Scientist: The target is the phosphate-specific transport system accessory protein PhoU, from Bacillota.

Target sequence: MVISINGEKEKDRASAALLKMGEAAKETLQLSVQALRNQDAELARKVIEQDDVIDNYQIVIEEEVSRLAAYEPATSMEYKRQIAMVKIASDLERVGDYASNIASVVLKIKKDPLIKPLIHIPQLAALAIQMLTAALKAFIEWNSDLAEAVCKRDDEADDLYELISEELVTIVGSGVSQKEVNQAIWLLQVAEWLERAADHATNIGEETVHIITGKRIKY

Starting binder sequence: RRRRRRWAAFERLLEAILRNNGDAFGFNFSEEQIAKVLQKLKERGPEDVLNLSPEELREFLRQ

Predicted structure:
């Protein structure tokens, strides 16, 4: 193995940390929705505890980028890539926050029956996770076509959000208890946080396209 | 665009609650009062109200 001194080995370290942060954020988001669907308070508490792991990866990435970026001209592609990793870590930290918020709703609903089986909320979560996975892959592999493909899936996330909102409106329109009203509000918030997670995947894709092509394309 | 979609969804949910579940939410609103509340929310904007807990929302609506 021929090791390039300072740059390539340290770049691998920051990129590796970003990928691990992405895996932690996706896992935490998936577990939060599993906890909600199953009303699993113990899993919800674990999800909330895992937010510290995501925050720690963000710190590691910021420190590594600060050290490595000092060796790069501000106009270089490597400098831009390093700065983008900090921006992407901020996006992933937000995803972790949304997972914690969803887990907190599990604890607030306690053992009260869910007002409906959760079908579209898990689908929206799966879509957000797929978009995050593809967005991170596109960034690491410097693949603008994949990044654009991720951004185009935002319409699917919007459609699922709208469907969930319509289902909740229908339920409360039939006349429900105060506990069921509270739950409907919380479930719309859950759908919003999942749609925001998908939006953050779109932001990662847009940043990747912009750095590679110089184009700022709205999707 | 996304803010408008999220706001529209929240407004529709709140309207359905107020029309069909006022007692459960702690309010007995007439149609005129519902219209005024929805207008008040439109004027305030979504950033101030979308993340309120149900209890916080009830307190806001009592103002």
């Amino acid at each position: 193995m021929v090791i390039s001194i300072n740059g390539e080995k340290e770049k691998d370290r920051a990129s590796a940390a970003l990928l691990k942060m992405g895996e932690a954020a996706k896992e935490t988001l998936q577990l939060s929705v599993q906890a909600l669907r199953n009303q699993d308070a113990e899993l919800a508490r674990k999800v909330i505890e895992q937010d510290d792991v995501i925050d720690n990866y963000q710190i590691v990435i910021e420190e590594e980028v600060s050290r490595l970026a000092a060796y790069e001209p501000a106009t270089s592609m490597e400098y831009k890539r390093q700065i983008a990793m900090v921006k992407i870590a901020s996006d992933l930290e937000r995803v972790g926050d949304y997972a914690s918020n969803i887990a907190s709703v599990v604890l607030k609903i306690k053992k009260d029956p869910l007002i409906k089986p959760l079908i579209h909320i898990p689908q929206l979560a799966a879509l957000a996770i797929q978009m995050l996975t593809a967005a991170l892959k596109a960034f690491i592999e410097w693949n603008s076509d994949l990044a654009e493909a991720v951004c185009k899936r935002d319409d699917e996330a919007d459609d699922l959000y709208e469907l969930i909102s319509e289902e909740l409106v229908t339920i409360v329109g039939s006349g429900v208890s105060q506990k069921e009203v509270n739950q409907a509000i919380w479930l719309l918030q859950v759908a919003e946080w999942l749609e925001r997670a998908a939006d953050h995947a779109t932001n990662i894709g847009e940043e990747t396209v912009h750095i590679i092509t110089g184009k700022r394309i709205k999707y | 665009r996304r803010r408008r979609r999220r706001w529209a969804a929240f407004e529709r949910l709140l309207e359905a609650i107020l029309r069909n579940n006022g007692d459960a939410f702690g309010f007995n609103f007439s149609e005129e009062q519902i219209a005024k509340v929805l207008q008040k929310l439109k004027e305030r904007g979504p950033e101030d109200v979308l993340n309120l807990s149900p209890e916080e929302l009830r307190e806001f609506l009592r103002q």

Colleague: All the structures and binding effects we discuss are computed predictions, not measurements.

Scientist: Does the R5N+L13I candidate represent an improvement in binding to the target?

Colleague: No, a predicted regression, so the starting design remains the baseline. There, on the binder's first helix, R5 rests against target D158 and E162, while L13 sits among target L168, V169, V172, A184, I185 and L188. The candidate has no reliable placement. Isoleucine branches closer to the backbone and may fit that hydrophobic patch poorly, but either substitution could be responsible.

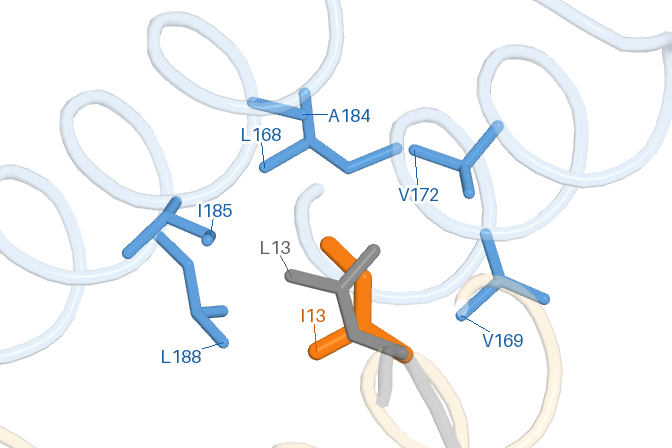
Binder L13I, with the old side chain gray and the new one orange, among target L168, V169, V172, A184, I185 and L188 in blue. Dashes in these pictures mark polar contacts in a single prediction; the text goes by what most predictions agree on, which may be fewer bonds.

Scientist: With A9L+A24S, is binding tightened or loosened?

Colleague: Loosened, by the look of the prediction, and the baseline stays. Binder A9, in the first helix, touches target Y161, and binder A24, in a loop, touches target Q178. Leucine adds bulk and serine polarity, but the candidate's position is too uncertain to show which matters.

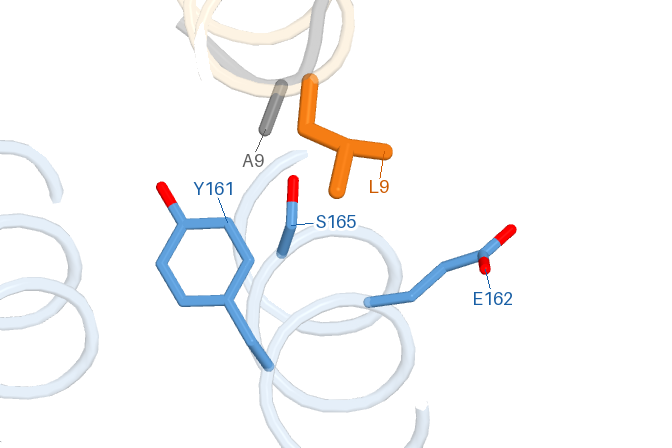
Binder A9L beside target Y161, E162 and S165.

Scientist: How would you categorise R2K+R5S: affinity-enhancing, affinity-reducing or affinity-neutral?

Colleague: Affinity-enhancing, as modelled, and it becomes the baseline. Early in the first helix, binder R2 forms salt bridges with target D154 and D199. Lysine pairs with target D154, D158 and E195 while still touching D199. Binder S5 only grazes target Y161 and E162, and binder E47 gains a salt bridge to target R196. Lysine may suit this acidic cluster better, though neither substitution is tested alone.

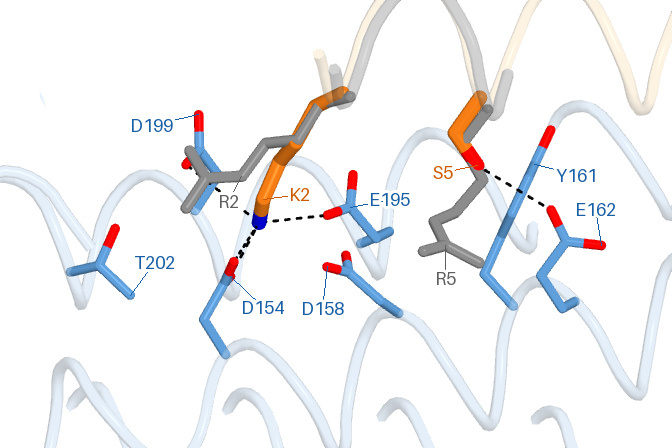
Binder R2K+R5S with target D154, D158, Y161, E162, E195 and D199.

Scientist: Is A24Y+F25L an improvement?

Colleague: No, the prediction is a regression, so neither is kept. In the binder's loop, tyrosine at 24 touches target Q178 and V181, where alanine touches S177 and Q178. Binder F25 lies against target V181 and I185, whereas leucine finds no lasting contact, and binder N21 also loses target G175. Losing the ring's hydrophobic packing plausibly outweighs whatever tyrosine adds.

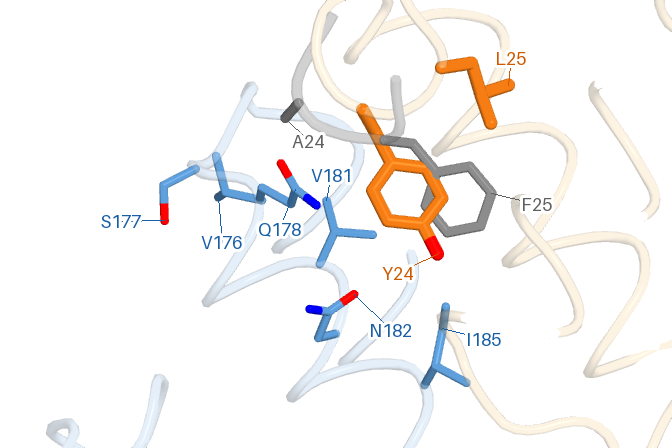
Binder A24Y+F25L with target S177, Q178, V181 and I185.

Scientist: Does S5Y+F25H tighten or loosen binding?

Colleague: It loosens predicted binding greatly, and the baseline holds. No dependable arrangement emerges. Tyrosine may crowd the spot where binder S5 skims target Y161 and E162, and histidine is a more polar partner than phenylalanine for target V181 and I185. Both explanations are inferences.

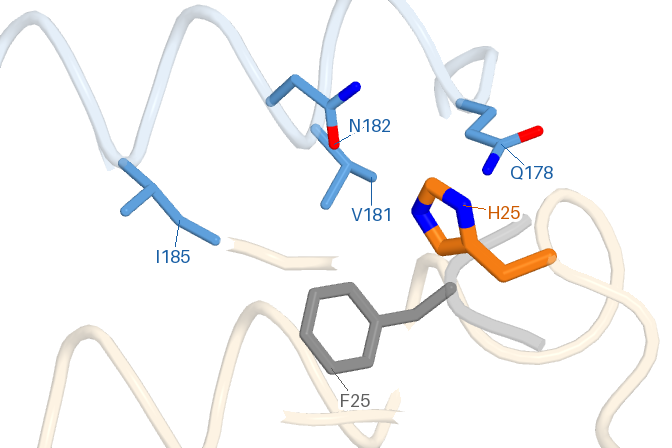
Binder F25H, laid onto the earlier design's pose, near target Q178, V181, N182 and I185.

Scientist: Which affinity category fits L13F+A16E+N20L?

Colleague: Strongly affinity-reducing in the prediction, so it is dropped. Along the baseline's first helix, L13 occupies the hydrophobic patch, A16 brushes target V169 and V172, and N20 meets target G173. The candidate cannot be placed with confidence. Phenylalanine may be too large for the patch, and glutamate would bring charge beside the valines, but the substitutions cannot be separated.

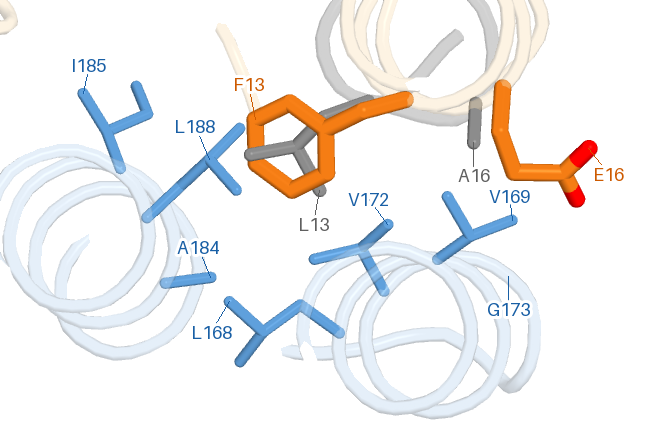
Binder L13F+A16E with target L168, V169, V172, G173, I185 and L188.

Scientist: Does N20Y+N21S+G22P improve binding?

Colleague: Yes, a predicted improvement, and all three join the baseline. Where the first helix gives way to a loop, binder Y20 keeps the contact with target G173. Binder S21 retains the hydrogen bond to the target's V176 backbone but gives up asparagine's packing against G175 and V181. Binder position 22 has no steady contact either way, and binder R1 gains a salt bridge to target D154. Tyrosine may cover the glycine better, and proline may stiffen the loop, but the contacts do not single out a cause.

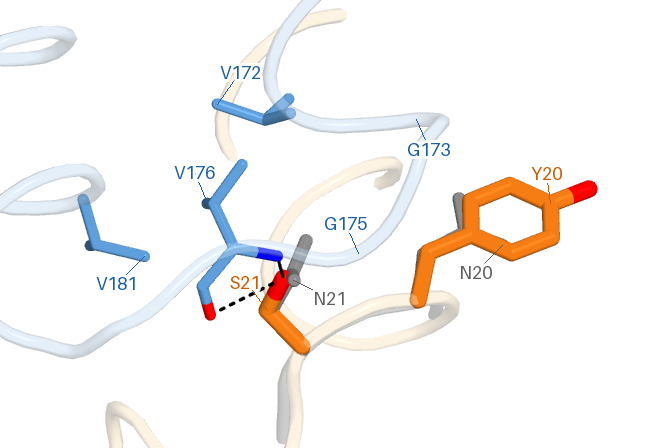
Binder N20Y+N21S with target V172, G173, G175, V176 and V181.

Scientist: With R12P+F25D, is binding tighter or looser?

Colleague: Much looser, as computed, leaving the baseline unchanged. Binder R12 forms a salt bridge with target E162, and binder F25 covers target V181 and I185. The candidate finds no convincing fit. Proline removes the charge and can distort a helix, while aspartate is a poor partner for hydrophobic side chains, so both probably cost something.

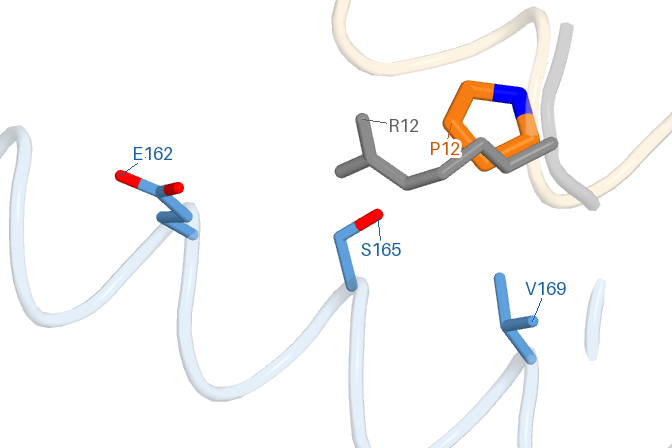
Binder R12P near target E162, S165 and V169.

Scientist: Is R1N+R4E affinity-enhancing, affinity-reducing or affinity-neutral?

Colleague: Affinity-enhancing, by prediction, and it is the new baseline. At the binder's tip, N1 gives up arginine's salt bridge to target D154, and position 4 has no steady contact before or after. Binder K2, however, regains salt bridges to target D154 and E195 and packing against D199. Thinning the crowded positive charge may steady the helix start and help seat K2, which would be an indirect benefit.

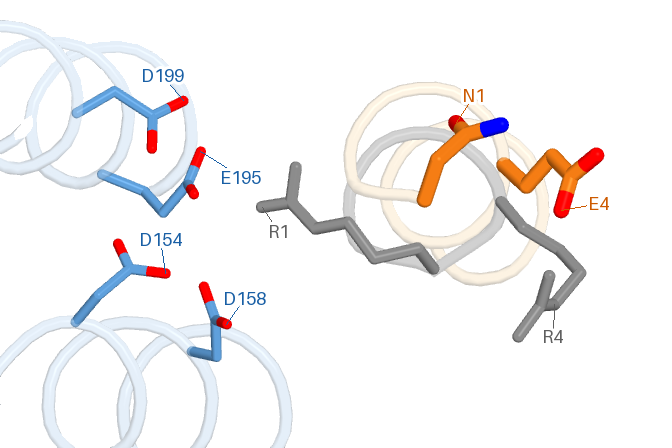
Binder R1N+R4E with target D154, D158, E195 and D199.

Scientist: Does A9K+L50M represent an improvement?

Colleague: Yes, a modelled improvement, and both are carried forward. Binder A9 reaches only target Y161, whereas lysine also lies along E162 and S165 and forms a salt bridge with E162. In the third helix, binder M50 keeps the backbone hydrogen bond to target Q189. Some contacts go, including binder K2's salt bridge to target D199. Lysine's reach and charge seem the likelier source of the gain, though methionine may contribute.

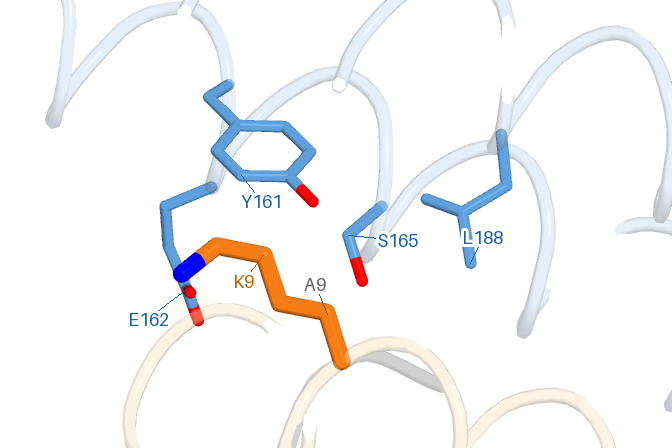
Binder A9K with target Y161, E162, S165 and L188.

Scientist: Is binding tightened or loosened by R6Y+N51A+L52M?

Colleague: Loosened a great deal, going by the prediction, so the baseline stays. Binder R6, in the first helix, forms salt bridges with target E195 and D199 and leans on Y161 and the like-charged R196. Tyrosine trades these for packing against target L188 and E192. Binder position 51 loses its light touch on target Q189 and W193, and position 52 its backbone hydrogen bond to Q189. Losses at either site could explain it.

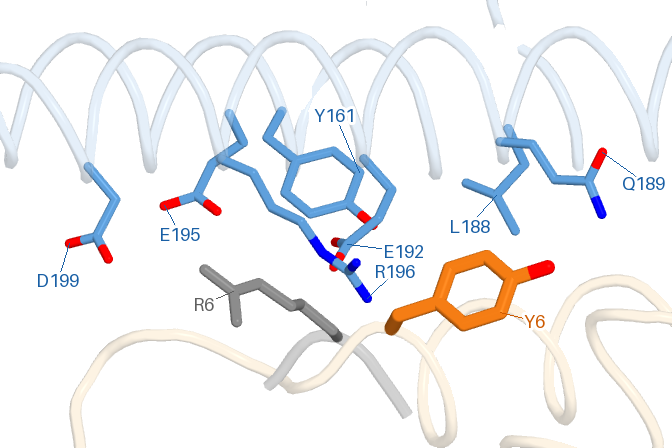
Binder R6Y with target Y161, L188, E192, E195 and D199.

Scientist: How would you categorise R6Y+L52M?

Colleague: Strongly affinity-reducing, as modelled, and it is not kept. Binder Y6 touches target L188 and E192 and hydrogen-bonds to Q189, but arginine's salt bridges are gone. Binder M52's backbone bonds to target N182 instead of Q189, binder M50 gains contact with target W186, and binder E47 loses its salt bridge to target R196. The drop evidently does not require N51A.

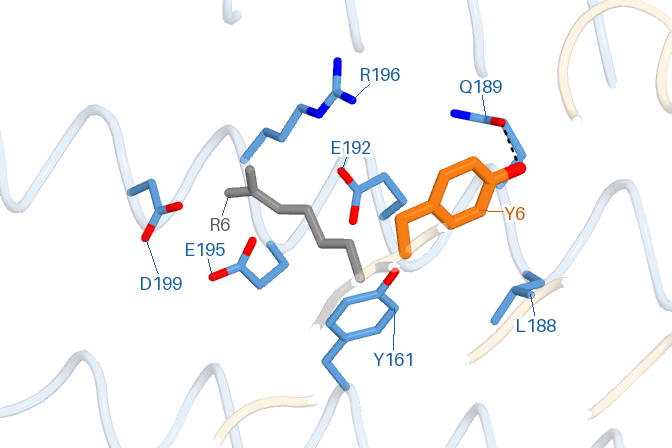
Binder R6Y with target L188, Q189, E192 and R196.

Scientist: And is R6Y+N51A an improvement?

Colleague: No, a large predicted regression, and the baseline holds. Binder Y6 touches only target E192, binder A51 makes no steady contact, and binder L52 loses its bond to target Q189. New packing of binder F10 against target I185 and L188 does not compensate. R6Y is common to these three candidates, which points to the lost arginine salt bridges, although it is not tested alone.

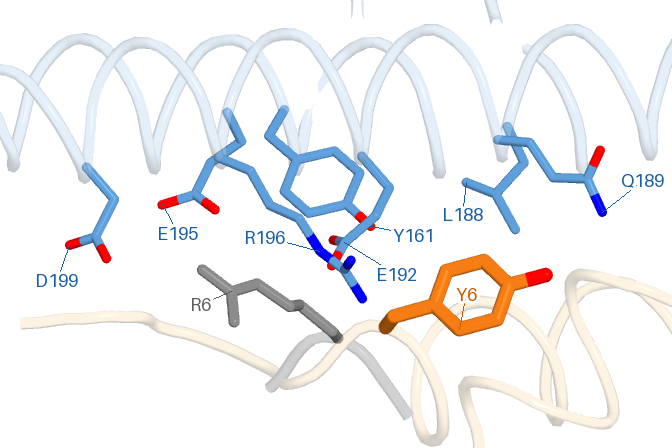
Binder R6Y with target E192, E195, R196 and D199.

Scientist: With S21N+F29Y, is binding tightened or loosened?

Colleague: Seemingly neither, in the prediction, so the baseline is retained. Serine and asparagine at binder position 21 both hydrogen-bond to the target backbone at V172 and V176, and asparagine also touches V181. Binder loop position 29 has no lasting contact with either ring. Either small polar residue appears to serve at 21.

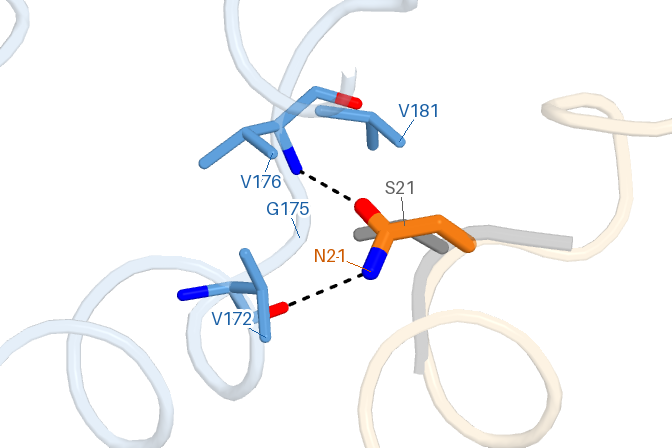
Binder S21N with target V172, G175, V176 and V181.

Scientist: Which affinity category does R6Y+L14M+S21N fall into?

Colleague: Affinity-reducing, as computed, so it is set aside. Binder Y6 again exchanges the salt bridges for contacts with target L188, Q189 and E192. Binder M14 reaches target I185, where leucine has no steady contact, and binder N21 keeps the backbone bonds and touches target G175. The binder shifts, and its K2 loses salt bridges to target D154, D158 and E195, while its R3 picks up D158. The added packing apparently cannot make up for the disrupted charge pairing.

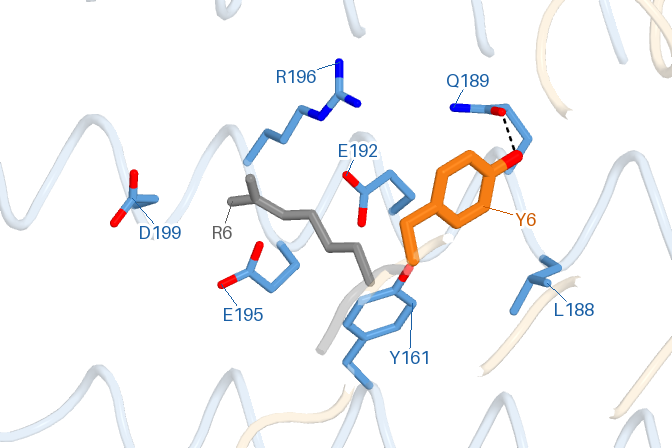
Binder R6Y with target Y161, L188, Q189, E192 and E195.

Scientist: Does K2R+K9P represent an improvement?

Colleague: No, a predicted regression, and neither is kept. Arginine at binder position 2 pairs with target D154, E195 and D199, giving up D158. Binder P9 still touches target Y161 and makes a backbone hydrogen bond to S165, but loses lysine's salt bridge to E162. That loss and proline's strain on the helix are plausible causes, though K2R may share the blame.

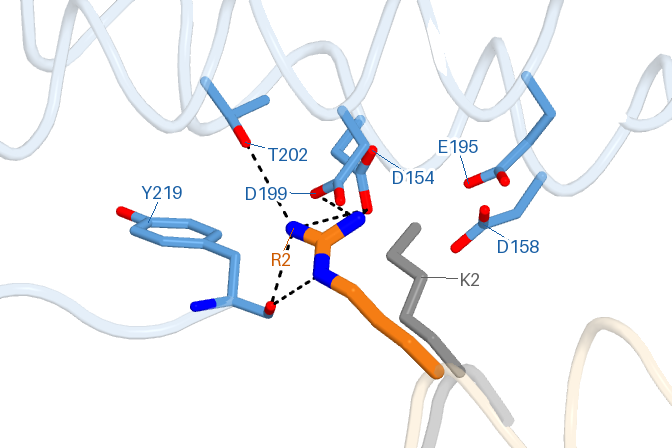
Binder K2R with target D154, D158, E195 and D199.

Scientist: Which design comes out best overall?

Colleague: The baseline carrying R1N+R2K+R4E+R5S+A9K+N20Y+N21S+G22P+L50M. It is predicted to bind far better than the start, with a confidently modelled interface.

Final sequence: NKRESRWAKFERLLEAILRYSPDAFGFNFSEEQIAKVLQKLKERGPEDVMNLSPEELREFLRQ

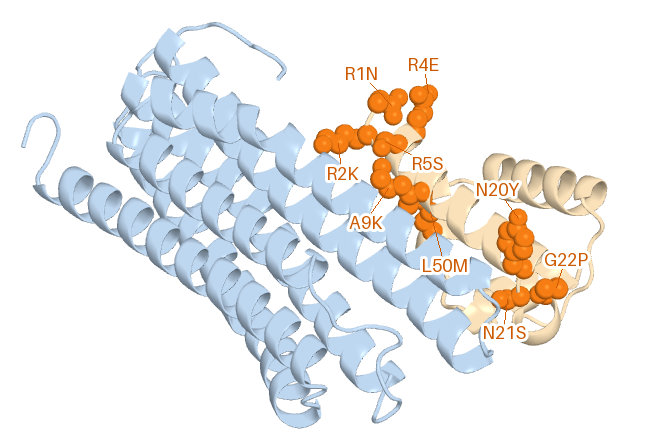
The whole final complex, with the target pale blue, the binder pale orange and the side chains that differ from the start as orange spheres.

Scientist: What does this target want from a binder?

Colleague: The predictions favor long, positive side chains along the binder's first helix, with K2, R6, K9 and R12 facing target D154, D158, E162, E195 and D199. Binder positions 1, 4 and 5 can do without that charge.

They also favor hydrophobic L13, I17 and F25 on the binder against the target patch around V172, V181 and I185. Nearby, binder Y20 covers target G173, and a small polar residue at binder position 21 bonds to the target backbone. Further along, binder E47 pairs with target R196, the backbone at binder 50 and 52 holds target Q189, and binder P54 and R58 meet the target around N182.

The predictions argue against tyrosine at binder position 6, replacing L13 or F25, and proline within the first helix, although each warning rests on substitutions made in combination.